Q: The target is a putative pre-16S rRNA nuclease from Pseudomonadota.

Target sequence: MTAASCSITEPVTDNSRTDGGIAPQAPLPPAFSTPLLALDIGTIRIGVAVCDRLGISCRGVTCLMRRDTGWPKQLGKLVSEYGAKGIVAGLPKNMDGTEGVQAADARSAVKELGRHLKLPVVFQDERLSSWTAKERLYGQGLSEKKVKERLDQTAAAVILEDFLSAHPGIAGKYR

Starting minibinder sequence: GLVERAIEIFQEVLDNVESGGPPFPAFRRFSAIVRGLPLAEQREVNRRTRRLARERGMPAVYEVHYENVFRPLGIPQ

Co-folded model of the target and the binder:
Amino acid sequence: MTAASCSITEPVTDNSRTDGGIAPQAPLPPAFSTPLLALDIGTIRIGVAVCDRLGISCRGVTCLMRRDTGWPKQLGKLVSEYGAKGIVAGLPKNMDGTEGVQAADARSAVKELGRHLKLPVVFQDERLSSWTAKERLYGQGLSEKKVKERLDQTAAAVILEDFLSAHPGIAGKYR
Amino acid sequence: GLVERAIEIFQEVLDNVESGGPPFPAFRRFSAIVRGLPLAEQREVNRRTRRLARERGMPAVYEVHYENVFRPLGIPQ
């Protein structure tokens, strides 16, 4: 269980009050910073996206297959390729905010990944990421075939954008 | 024109990065406009964004735009 052991909290510090901005989510692991990868974890496919060190671009990279037992190693290669400092995993909660079967499956995949990688993983609520990804792809004028091919990795990019928006201090410096 | 619009959006990206705001909506709009431009205008936007980023002391922001927008289009730095 890696998520529970990674937390460092600074309760009621200068950048937080009575746990206001941090209370809805677990504290971030120490030194959790860009570049990041994000995962849209489905039962069949895992969409992968990446952001740059400055957090300006979030783009889809690829899609991994869950049935391929090498998928955690494939992700490890992407971590090395992009110099990722952490992973944001989508947590597909029910619309009422509760966790069901899809969330449990996503947590199981992250647990499996943790046996292969020591990189910190943080969950991000992603209830509307697929819908947003579809809108974005159709807005680009792509064919239905191209939309289907890119949906999972685009949903991962949406998850990453939402995460970065919720944590504005995480991006690297431009100087 | 669309070239001027792309430059205005790039300034918005620079402003957001400087202020700590989320730059990716502006980045996506920039990318969409540039991909739809004729090659000569794509090259012009590349040169102008590079110059503006240097003038603002933010060359790393241009490097992100180059790698993610201009390099895939085959435009040299």

A: Every structure and binding outcome here comes from prediction, not measurement.

Q: Binder A60, in helix 4, only grazes target R53, L54 and Y174. Does A60→E hurt binding?

A: Yes, it is predicted to hurt. The glutamate forms a salt bridge with target K173 and hydrogen bonds to Y174, but binder F24 shifts and F27 loses target I56. Those changes may outweigh the new bonds. The start remains the working design.

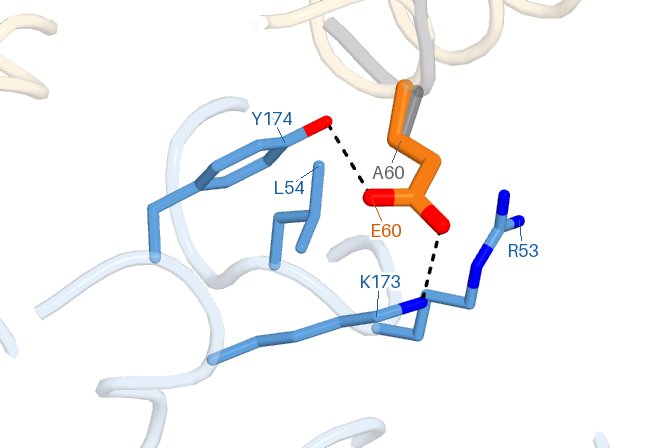
A60→E beside target R53, L54, K173 and Y174, with the old side chain gray, the new one orange and target residues blue. Throughout, dashed lines are the polar contacts of just the one model drawn; the text goes by what most predictions agree on, which may be fewer bonds.

Q: Binder S19, in helix 1, has no stable target contact. How would S19→Q change the interaction?

A: The prediction shows little change. Glutamine finds no partner either, and S19 stays.

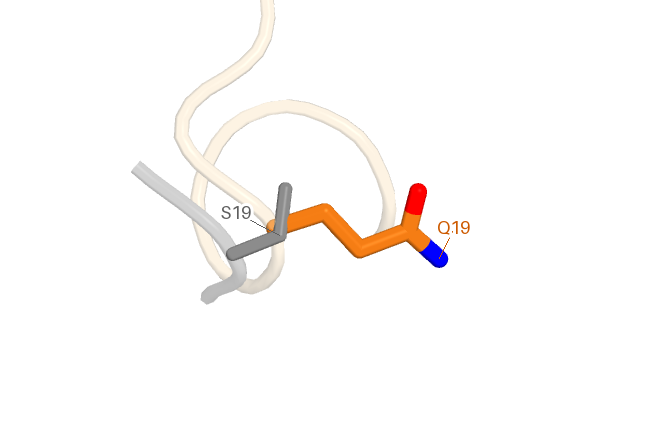
S19→Q, with no target residue near enough to draw.

Q: Back at the lightly touching binder A60, is binding gained or reduced with A60→F?

A: Sharply reduced, as modelled. No reliable bound arrangement emerges, so there are no contacts to interpret. The rigid ring may be too bulky here.

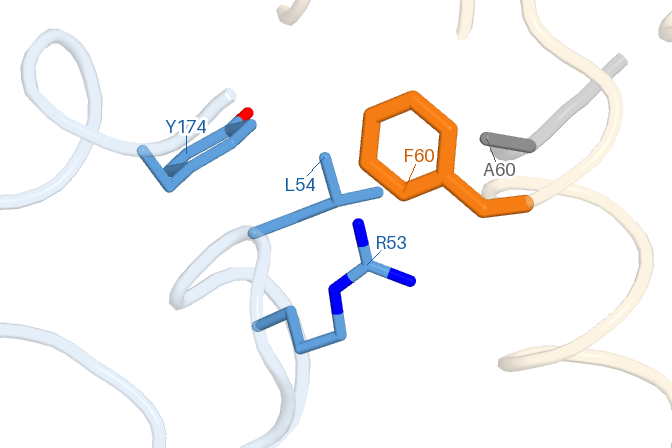
A60→F beside target R53, L54 and Y174.

Q: Binder E18, in helix 1, brushes target Y174. Can you summarise the consequence of E18→Y?

A: Reduced predicted binding. Tyrosine lies against target K173 and Y174 and hydrogen bonds to the latter's backbone. Binder F27 again loses target I56, however, which may cost more than the ring adds.

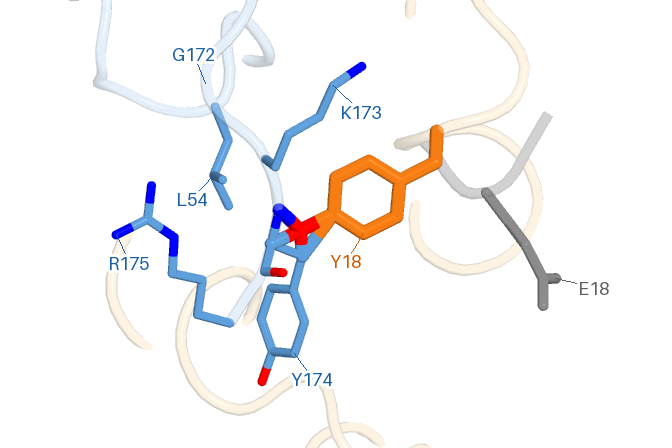
E18→Y near target K173, Y174 and R175.

Q: Is the effect of A60→L on affinity positive, negative or null, given how little that binder alanine touches?

A: Positive, in the prediction. Leucine rests on target Y174, and the backbone of binder G57 gains a hydrogen bond to target R175. Leucine plausibly reaches further than alanine while fitting more easily than phenylalanine. This mutant becomes the working design.

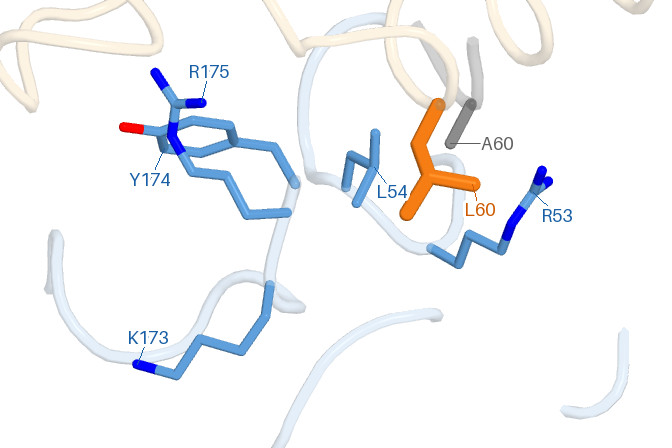
A60→L near target R53, L54, Y174 and R175.

Q: Binder E18 now forms a salt bridge with target R175. Would swapping to the E18→F mutant improve the working design?

A: No, it is a large predicted setback. Phenylalanine makes no lasting contact, and target R175 loses both the salt bridge and its bond to binder G57. Giving up polar links for an unpartnered ring probably contributes.

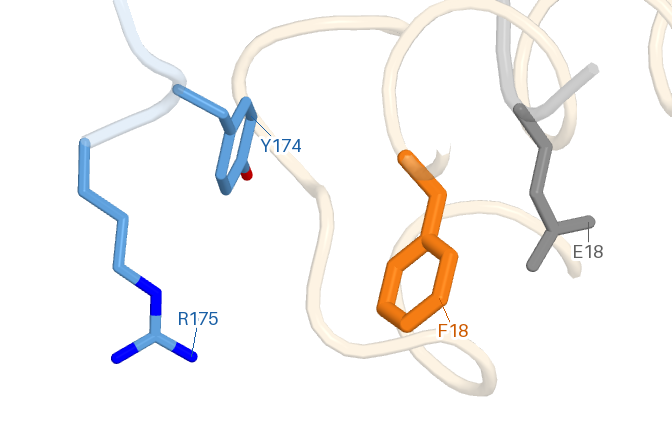
E18→F near target Y174 and R175.

Q: Binder P22, in a loop, just reaches target S165. Does P22→T hurt binding?

A: No, computed binding is essentially unchanged. Threonine touches that serine just as lightly, and the proline stays.

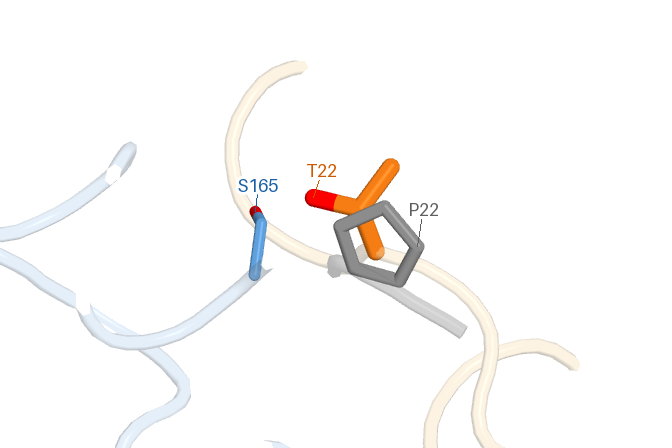
P22→T beside target S165.

Q: Binder V17, in helix 1, sits against target I56 and Y174. How would V17→T change the interaction?

A: It is expected to weaken it. Threonine keeps target Y174 but loses I56. The two side chains are similar in shape, so the likely problem is a hydroxyl replacing a methyl beside a nonpolar surface.

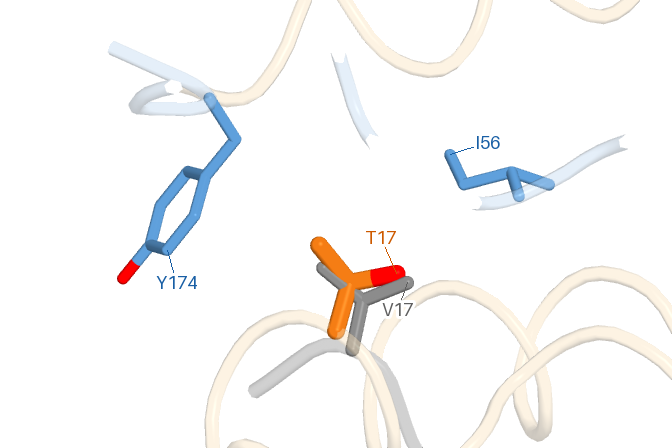
V17→T beside target I56 and Y174.

Q: Binder F27, in helix 2, covers target I56 and S57. Is binding gained or reduced with F27→L?

A: Reduced, by prediction. Leucine retains only target S57, and binder V61 also loses target I56. The larger ring seems to help enclose that isoleucine.

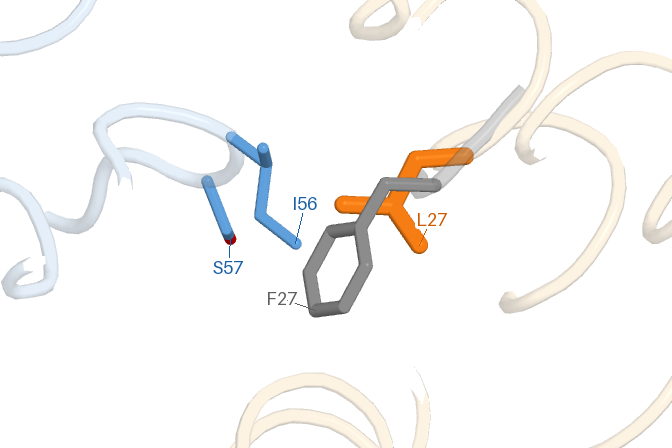
F27→L beside target I56 and S57.

Q: Binder P23, in helix 2, also touches target I56. What is the consequence of P23→A, in brief?

A: Essentially unaltered predicted binding. Alanine keeps the contact, suggesting that a small nonpolar side chain suffices. The mutation is not carried forward.

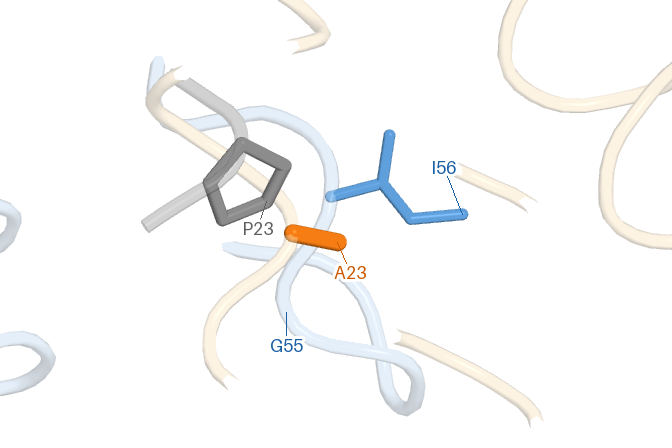
P23→A beside target G55 and I56.

Q: Binder F24, in helix 2, lies against target I56, C58, E161 and L164. Is the effect of F24→H on affinity positive, negative or null?

A: Positive, as computed. Histidine still contacts target E161 and L164, and adds hydrogen bonds to the E161 backbone and to S165. A compact ring with polar nitrogens probably suits this partly polar helix surface. H24 joins L60 in the working design.

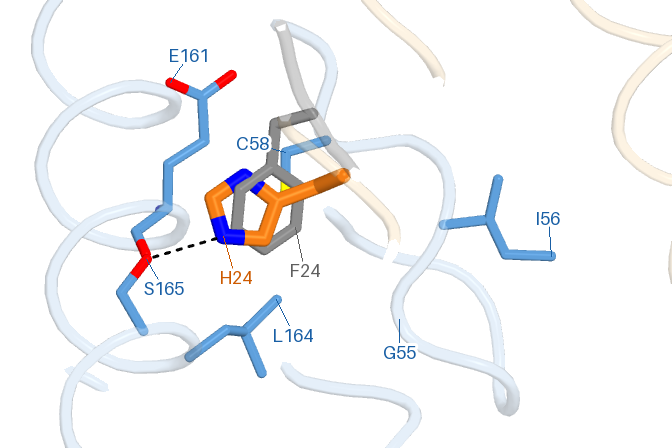
F24→H near target I56, C58, E161, L164 and S165.

Q: Binder V61, in helix 4, rests on target I56. Would the V61→F mutant improve on the working design?

A: No, it is a predicted setback. The ring touches target I56 and Y174, and a backbone hydrogen bond to Y174 appears, but binder V13 and V17 both lose target I56. The extra bulk may push them away.

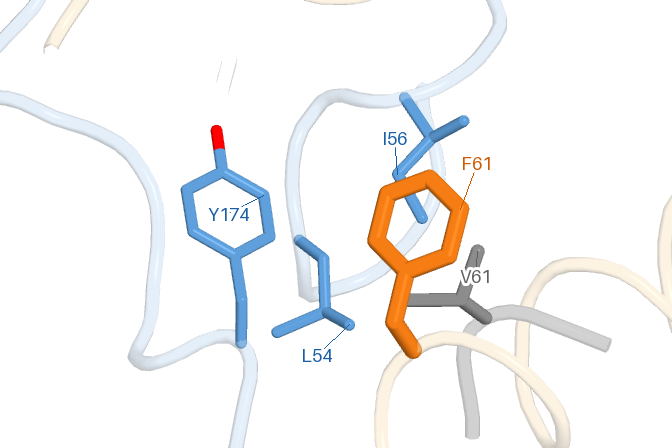
V61→F beside target L54, I56 and Y174.

Q: Binder L60 leans on target Y174. Does L60→E hurt binding?

A: No, it is predicted to help, and E60 enters the working design. Glutamate forms a salt bridge with target R53, lies along L54 and Y174, and makes a backbone hydrogen bond to Y174. It appears to add charge pairing while preserving packing. With binder F24 present, the same glutamate pairs with target K173 and fares worse than alanine, so its value seems to depend on the rest of the interface.

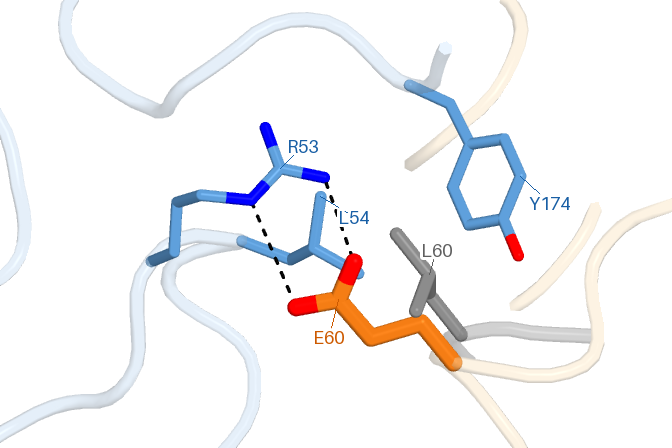
L60→E beside target R53, L54 and Y174.

Q: Binder Q77, at the chain's end, has no persistent target contact. How would Q77→R change the interaction?

A: It is not expected to change it. Arginine also stays unengaged, and Q77 is kept.

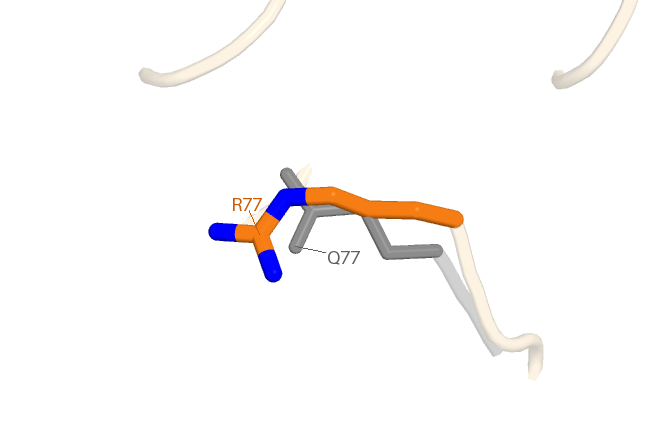
Q77→R, with no target residue close enough to show.

Q: Binder H24 contacts target E161 and L164, with hydrogen bonds to the E161 backbone and S165. Is binding gained or reduced with H24→Y?

A: Reduced, in the model. Tyrosine keeps those contacts except the bond to target S165, which suggests that this bond is part of histidine's advantage over both larger rings.

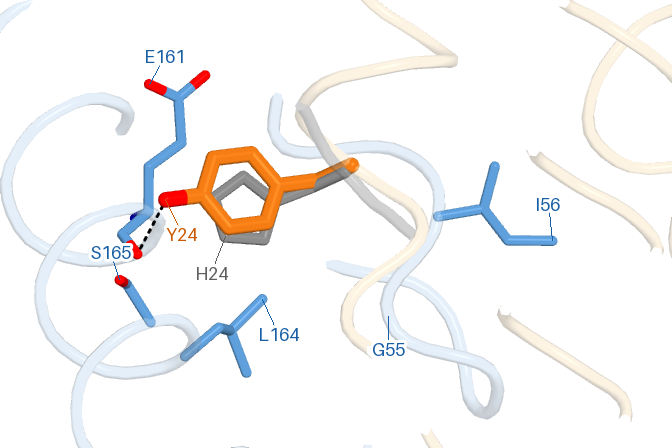
H24→Y near target E161, L164 and S165.

Q: Binder E8, in helix 1, has no regular partner on the target. How would you summarise E8→R?

A: Predicted binding is about the same. Arginine makes no stable contact either, which probably explains why reversing the charge matters so little. E8 stays.

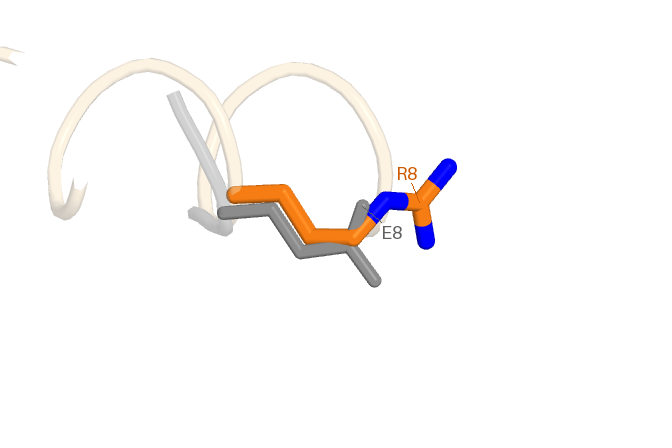
E8→R, with no target residue within drawing range.

Q: Binder V61 now touches target I56 and Y174. Is the effect of V61→R on affinity positive, negative or null?

A: Strongly negative, by prediction. The binder cannot be placed with confidence, so contacts offer no explanation. A long, charged side chain presumably fits poorly in this nonpolar spot.

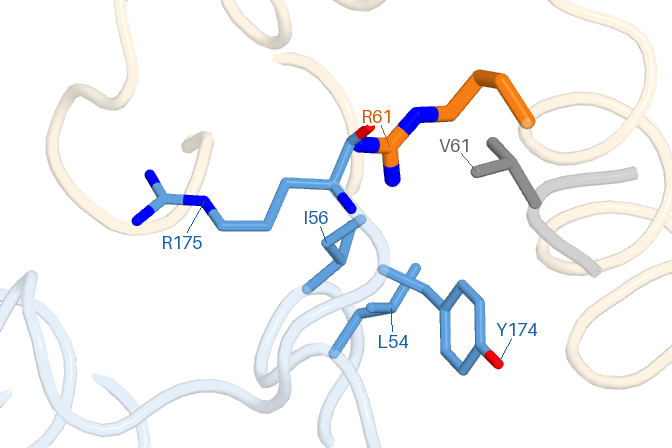
V61→R near target L54, I56, Y174 and R175.

Q: Which design comes out best overall?

A: The one carrying F24→H and A60→E, the latter reached by way of leucine. Its predicted binding is far better than the start's, and its interface is modelled with confidence.

Final sequence: GLVERAIEIFQEVLDNVESGGPPHPAFRRFSAIVRGLPLAEQREVNRRTRRLARERGMPEVYEVHYENVFRPLGIPQ

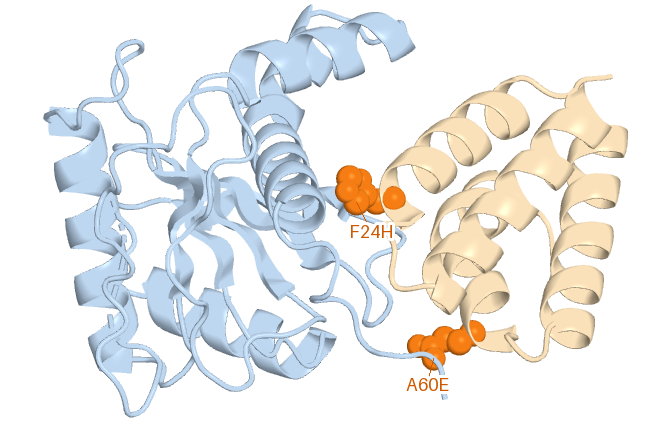
The final complex, with the target pale blue, the binder pale orange and the side chains that differ from the start as orange spheres.

Q: What does this target want from a binder?

A: The predictions favor a close nonpolar fit around target I56, supplied by binder V13, V17, P23, F27, V61 and V64, while binder V17, M58 and V61 meet target Y174. Valine is preferred at 17 and 61 and phenylalanine at 27, whereas 23 accepts proline or alanine.

Around that center, they favor well-placed polar groups: histidine at binder 24 for target E161 and S165 and, alongside it, glutamate at binder 60 for target R53. Binder R28 pairs with target E161, despite lying near the like-charged R136, and binder N68 hydrogen bonds to target S57 and R59, though no mutant tests either position.

They disfavor aromatic replacements at binder 18, phenylalanine at 60 or 61, tyrosine at 24, and polarity or charge at 17 or 61. The mutations at binder 8, 19, 22 and 77 make little difference. New contacts at the edge tend not to pay when the fit around target I56 loosens.